# Fitting a nanobody to the strands and loops of Sen15

How does a binder grip a surface that is both greasy and polar? The target here is a Sen15 domain-containing protein from leotiomyceta, named for a subunit of the tRNA-splicing endonuclease. Its site mixes aromatic and aliphatic side chains with backbone groups that need hydrogen-bond partners, and a nanobody has to accommodate both. All structures and binding outcomes below were computed, and none was measured.

Target sequence: MARTLATNELPPVSATQEIIEKSKDSIEKSPHPAYLHHLATQIQHNLQYQHSWSALTVHTHSPLTSVALPRPMISGLPPKRAYIHPDEQVAVIKEEHDTGKKIEQIPEREWVLPTHIKETFTLSSFAKVFNAIGVVPPGESSQDEYDEDDEKPVGHQWQGENRQKRLLLATLDEDSTVTYYIMHDGIVKPRQN

Starting nanobody: QVQLQESGGGLVQPGGSLRLSCAASGSTFGIIIMGWYRQDPGKGRELVALILSDGLKIYAGSVKGRFTISRDNAKNTVYLEMSSLKPEDTAVYYCNARKRISGFSYDDFWGQGTQVTVSS

Numbering runs sequentially along each chain, with no antibody scheme. Changes were always made to the nanobody, and each variant was built on and compared with the baseline, the best design up to that point.

## Alanine in place of Tyr106

Tyr106, in CDR3, packed against the target's Leu168 and Ile182 and hydrogen-bonded to the backbone of its Tyr180. The alanine variant's predicted interaction was far weaker than the baseline's. No reliable pose emerged, but removing the ring probably left a gap that nothing nearby could fill.

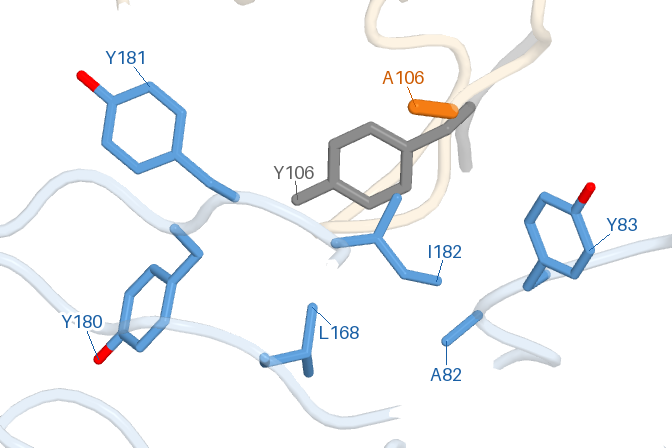
Alanine in place of Tyr106, laid onto the earlier pose near the target's Leu168, Tyr180 and Ile182, with the old side chain gray, the new one orange and target residues blue. The close-ups each come from a single predicted structure, whose polar contacts are dashed; the description keeps to bonds found in a majority of the models.

## Proline, glutamate and glutamate in place of Asp54, Gly55 and Tyr106

In CDR2, Asp54 touched the target's Ile117 and made a backbone hydrogen bond to its Tyr181, while Gly55 had no lasting contact. Together with glutamate at 106, these changes were a large predicted setback. The complex could not be placed reliably. Proline may have strained CDR2, or a charge at 106 may have sat poorly on hydrophobic neighbors.

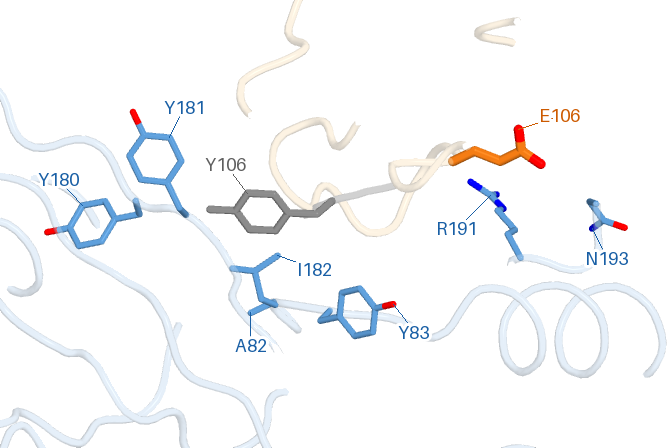
Glutamate in place of Tyr106, laid onto the earlier pose near the target's Tyr180 and Ile182.

## Phenylalanine, isoleucine and tryptophan in place of Ile33, Leu52 and Lys57

Ile33 of CDR1 and Leu52 of CDR2 both leaned on the target's Tyr181, and Lys57 grazed its Phe121. In silico, affinity declined sharply. Reshaping both sides of the Tyr181 contact may have spoiled the fit, though without a dependable pose no single change could be blamed.

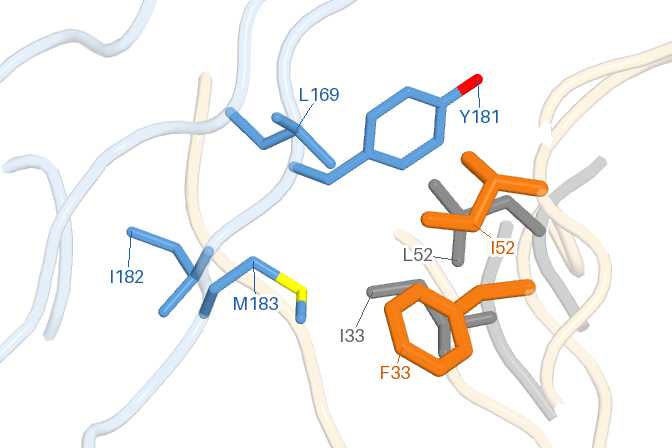
Phenylalanine and isoleucine in place of Ile33 and Leu52, near the target's Tyr181 and Met183.

## Tyrosine in place of Phe104

Phe104 of CDR3 nestled among the target's His51, Trp53, Ala82, Leu168 and Tyr180. Adding a hydroxyl to its ring greatly reduced predicted affinity. The pose was uncertain, but perhaps the loop, as it stood, could not give that hydroxyl room and a partner.

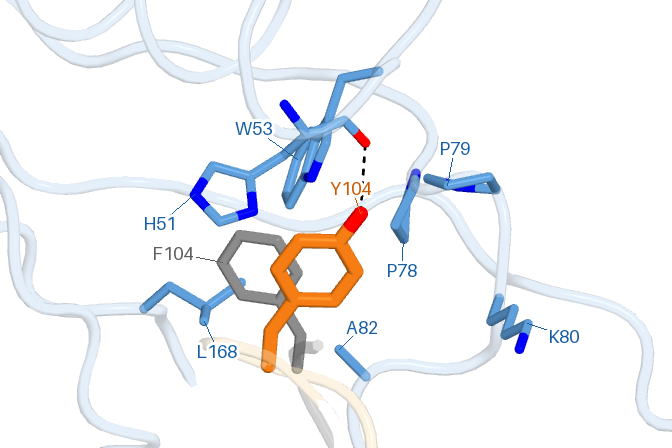
Tyrosine in place of Phe104, among the target's His51, Trp53, Lys80 and Ala82.

## Tryptophan, isoleucine and valine in place of Ile32, Leu52 and Ser105

Ile32 and Leu52 rested on the target's Tyr181, and Ser105 brushed its Ala82. This variant's modelled interaction lost much of its strength. No trustworthy pose was found, so crowding around Tyr181 was only one possible explanation.

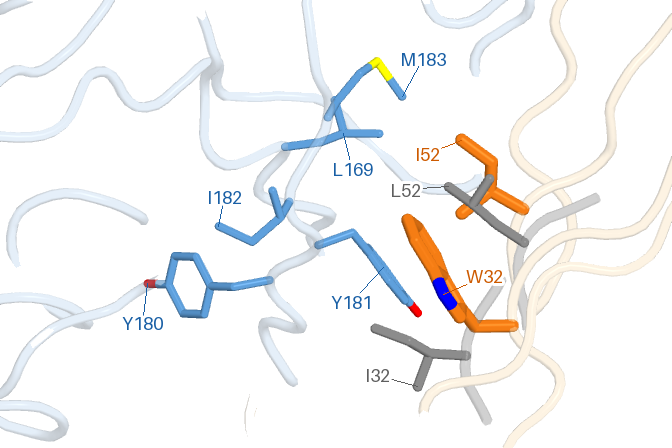
Tryptophan and isoleucine in place of Ile32 and Leu52, around the target's Tyr181.

## Tryptophan and lysine in place of Lys57 and Tyr106

Lys57 lay at the fringe by the target's Phe121, while Tyr106 covered its Leu168 and Ile182. The pair of changes was a severe setback for predicted binding, with no settled pose. Lysine plausibly suited that greasy patch poorly, although the tryptophan may have contributed.

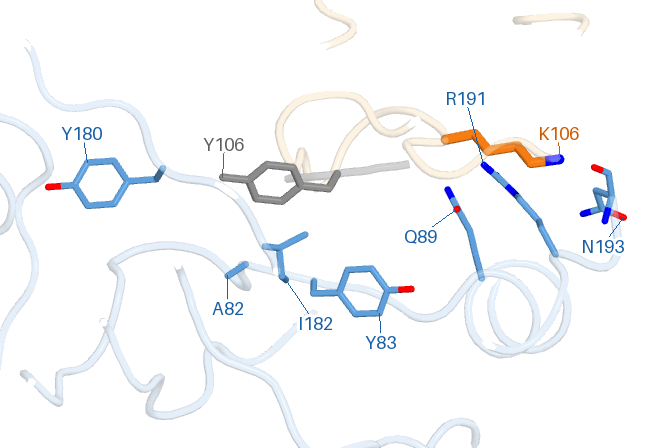
Lysine in place of Tyr106, laid onto the earlier pose near the target's Tyr83, Tyr180 and Ile182.

## Glutamine in place of Ser105

Ser105 made only glancing contact with the target's Ala82. In silico, the glutamine variant's affinity improved, and it became the baseline. The longer side chain skimmed the target's Lys80, Arg81 and Ala82, and neighboring Tyr106 now shared a backbone hydrogen bond with Ala82. Glutamine may have helped CDR3 settle against this loop, though its own light contacts explained little.

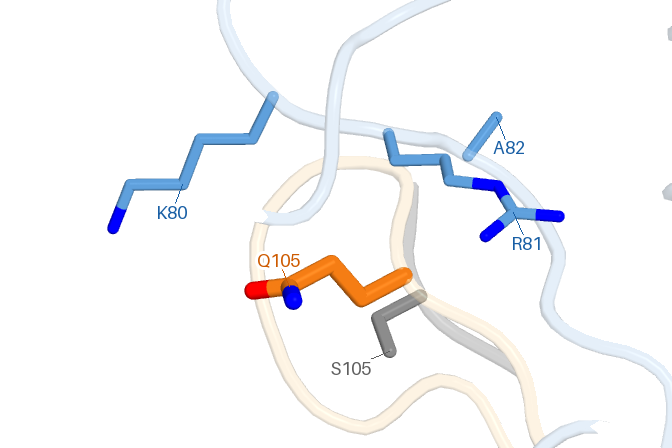
Glutamine in place of Ser105, beside the target's Lys80, Arg81 and Ala82.

## Alanine in place of Tyr106, beside Gln105

Tyr106 now combined its backbone bond to the target's Ala82 with its original contacts at Leu168, Tyr180 and Ile182. Alanine here was strongly affinity-reducing in the prediction, and the pose was unreliable. Gln105 alone apparently could not make up for the missing ring.

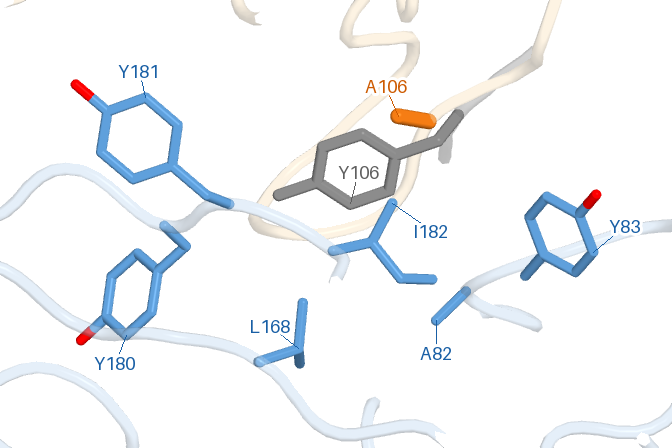
Alanine in place of Tyr106, laid onto the earlier pose near the target's Ala82, Leu168 and Ile182.

## Valine in place of Tyr106

Valine offered a compact hydrophobic substitute for the ring lying on the target's Leu168 and Ile182. The predicted interaction weakened greatly, and no convincing pose appeared. Greasiness alone seemed insufficient in this loop, since valine has neither tyrosine's reach nor its hydroxyl.

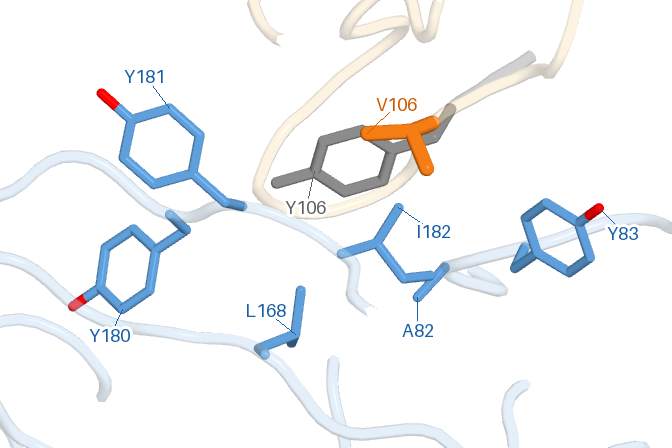
Valine in place of Tyr106, laid onto the earlier pose near the target's Leu168, Tyr180 and Ile182.

## Histidine and glutamate in place of Asp54 and Asp107

Asp54 made a backbone hydrogen bond to the target's Tyr181, and Asp107 just reached its Gln89. Together the changes were about neutral for predicted binding, so the baseline stayed. His54 packed against the target's Ile117, Thr171 and Tyr181 and hydrogen-bonded to the last, while Glu107 found no stable partner. The extra packing brought no clear net gain.

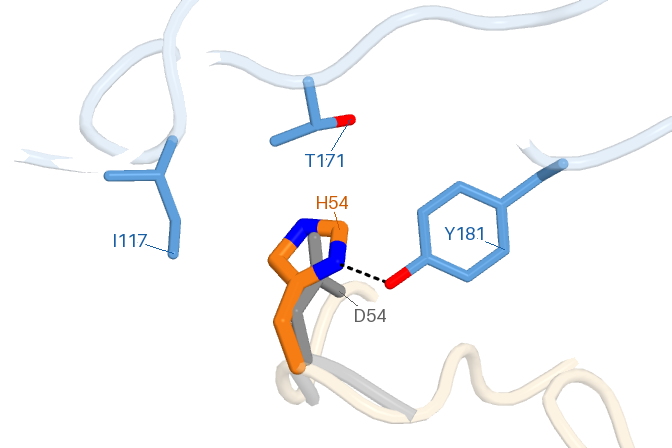
Histidine in place of Asp54, near the target's Ile117, Thr171 and Tyr181.

## Tyrosine and alanine in place of Phe104 and Tyr106

Phe104 sat against the target's Leu47, His51, Trp53, Leu168 and Tyr180, and Tyr106 also leaned on Leu168. In silico, the double variant's affinity improved, and both changes were carried forward.

Tyr104 kept His51, Trp53, Leu168 and Tyr180 as target partners, added Pro78 and Ala82, and hydrogen-bonded to the backbone of Lys80. Ala106 retained the backbone bond to the target's Ala82. The nanobody's Gln105 gained a hydrogen bond to the target's Arg81 backbone and its Asp108 met the target's Pro86, although Asp54 lost its bond to the target's Tyr181.

Each change had fared badly alone, though Tyr104 was tried only before Gln105 arrived. A likely reading is that shrinking residue 106 let the loop seat the new tyrosine where its hydroxyl had a partner.

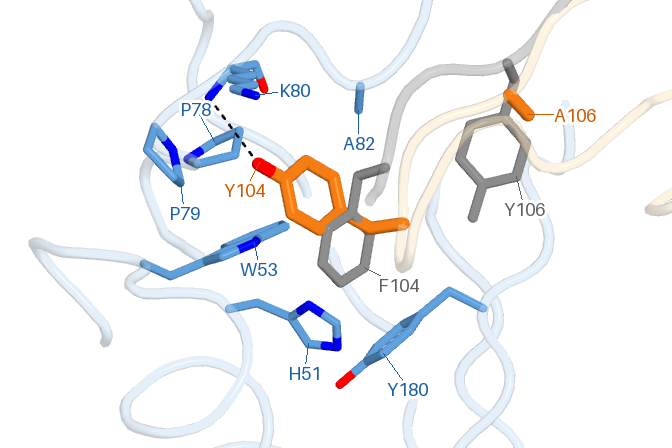
Tyrosine and alanine in place of Phe104 and Tyr106, by the target's His51, Trp53, Lys80 and Ala82.

## Aspartate, histidine and glutamate in place of Ile32, Asp54 and Asp107

Ile32 touched the target's Tyr181, Asp54 its Ile117, and Asp107 hydrogen-bonded to its Gln89. The trio was affinity-enhancing in the prediction and became the baseline. Asp32 stayed against Tyr181, His54 packed on Ile117 and Tyr181 and hydrogen-bonded to the tyrosine, and Glu107 only skimmed Gln89. Histidine may have restored a useful bond, but the His54 and Glu107 pair had been neutral earlier, so Asp32 or the altered CDR3 could matter as much.

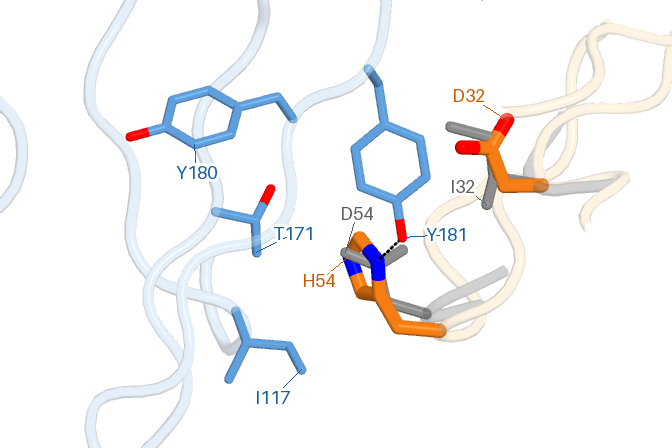
Aspartate and histidine in place of Ile32 and Asp54, near the target's Ile117 and Tyr181.

## Serine in place of Asp108

Asp108 hydrogen-bonded to the target's Tyr83 and packed against that ring and Pro86. The serine variant's modelled interaction lost strength. Ser108 held no lasting contact and the nanobody shifted, breaking backbone bonds from framework Arg45 and Leu47 to the target's Val188 and Gly186. His54 traded the target's Tyr181 for Asp173 and Thr179. The aspartate probably helped fix the whole binder's orientation.

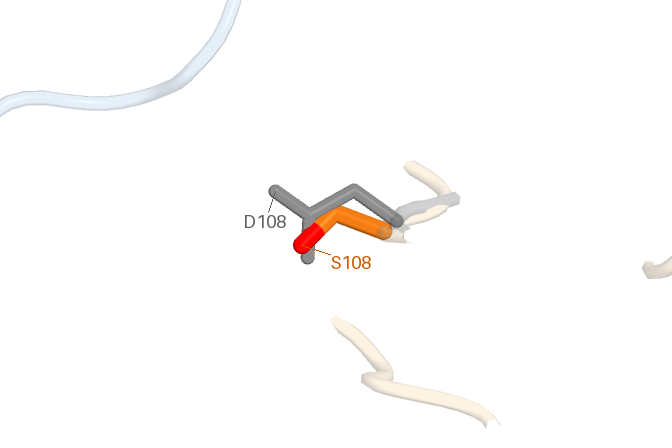
Serine in place of Asp108, with the old binder laid onto the new pose and no target residues drawn.

## Alanine in place of Leu56

Leu56 of CDR2 rested on the target's Thr120. Trimming it was a large setback for predicted binding. Ala56 no longer held the target, and the nanobody's Arg45 came close to the target's like-charged Arg191. Lost packing and repulsion may both have contributed, though they hardly explained so large a drop.

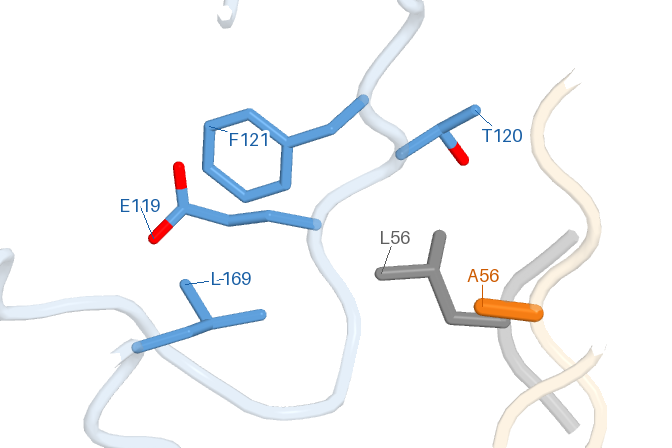
Alanine in place of Leu56, near the target's Thr120 and Phe121.

## Phenylalanine, phenylalanine and threonine in place of Leu56, Arg98 and Asp108

Leu56 touched the target's Thr120, Arg98 hydrogen-bonded to its His184 and Ile182 backbone, and Asp108 bonded to its Tyr83. In silico, affinity fell steeply.

Phe56 spread over the target's Thr120, Phe121 and Leu169, Phe98 over Tyr83, Ile182 and His184, and Thr108 over Tyr83 and Pro86. However, the hydrogen bonds from 98 and 108 vanished, as did the packing of Tyr37 and Ala106 on the target's Val188 and Ile182. Added hydrophobic contact seemingly could not replace those interactions.

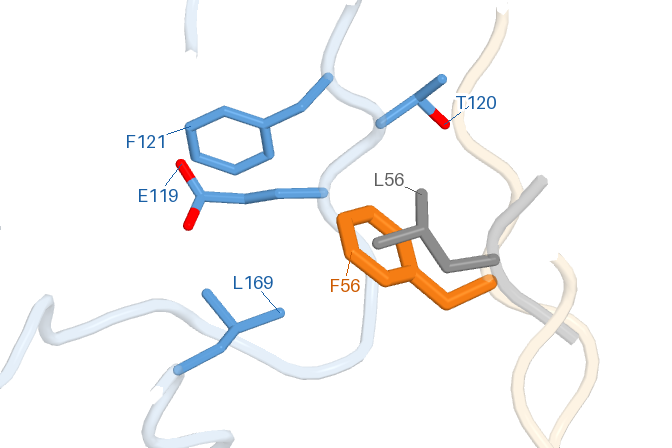
Phenylalanine in place of Leu56, near the target's Thr120, Phe121 and Leu169.

## Isoleucine and glutamine in place of Asp32 and Asp108

Asp32 lay against the target's Tyr181, and Asp108 engaged its Tyr83 and Pro86. The combination strongly reduced predicted affinity. Ile32 still touched Tyr181, but Gln108 lost hold and the pose moved. CDR2 gained contacts with the target's Phe121 and Thr171, while Ser53 lost its bond to Tyr181 and the framework backbone bonds broke. The resemblance to the serine variant pointed toward position 108, without clearing Ile32.

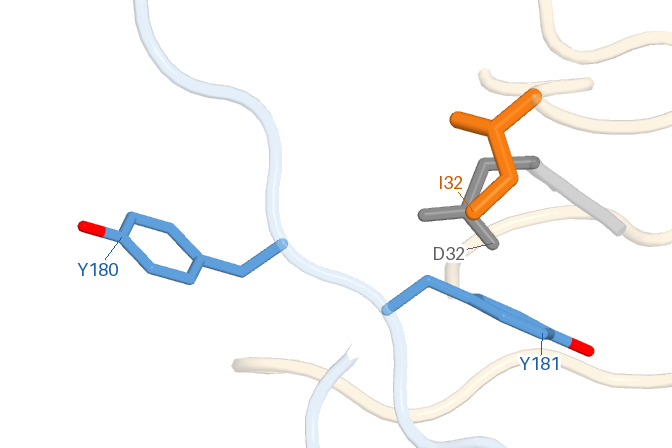
Isoleucine in place of Asp32, beside the target's Tyr180 and Tyr181.

## Isoleucine in place of Leu52

Leu52 packed against the target's Tyr181. With its isomer there, the predicted interaction lost strength. Ile52 touched the same ring, so the contacts did not explain the decline. Branching closer to the backbone may have fitted less well, consistent with both earlier variants that carried it.

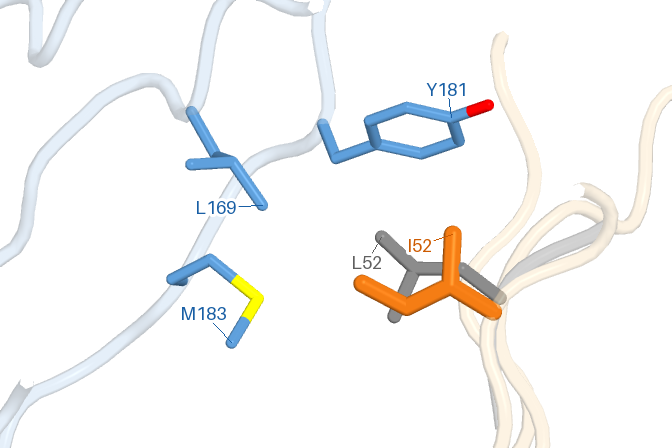
Isoleucine in place of Leu52, near the target's Leu169, Tyr181 and Met183.

## What this target wants

The best design carried Asp32, His54, Tyr104, Gln105, Ala106 and Glu107. Its predicted binding was far better than the starting nanobody's, and its interface was modelled with confidence.

Final nanobody: QVQLQESGGGLVQPGGSLRLSCAASGSTFGIDIMGWYRQDPGKGRELVALILSHGLKIYAGSVKGRFTISRDNAKNTVYLEMSSLKPEDTAVYYCNARKRISGYQAEDFWGQGTQVTVSS

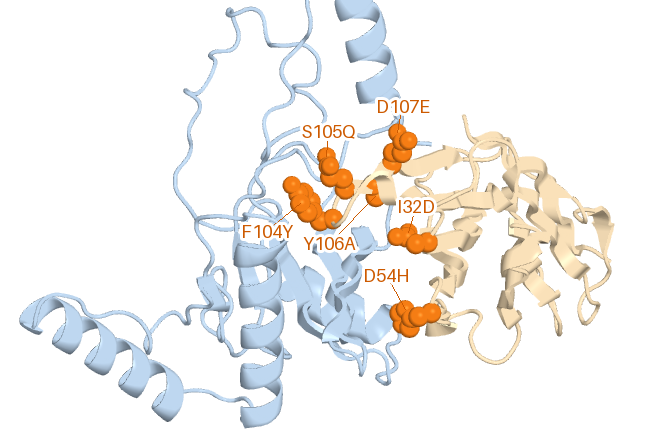
The whole final complex, with the target pale blue, the binder pale orange and side chains that differ from the start as orange spheres.

The predictions favored an aromatic residue at 104, against the target's His51, Trp53 and Tyr180. Tyrosine there worked with alanine at 106 and glutamine at 105, a stretch that hydrogen-bonded to the target backbone from Lys80 to Ala82. With phenylalanine at 104, position 106 did best as tyrosine, so these residues are best chosen together.

Around the target's Tyr181, the models favored leucine at 52 for packing, with Asp32 and Ile33 alongside and Ser53 and His54 supplying hydrogen bonds. Leucine at 56 covered the target's Thr120. Aspartate at 108, bonded to the target's Tyr83, appeared to steady the pose, and Arg98 provided polar links to its Ile182 and His184. Framework residues 37, 45 and 47 held the target's Gly186 to Val188 stretch, while Leu50 and Ile58, never varied, covered its Met183, Leu123 and Phe126.

The predictions argued against isoleucine at 52, alanine at 56 and replacing Asp108. Less certainly, because other changes came with them, they also disfavored charges at 106, bulkier CDR1 residues beside the target's Tyr181 and trading Arg98's hydrogen bonds for hydrophobic bulk.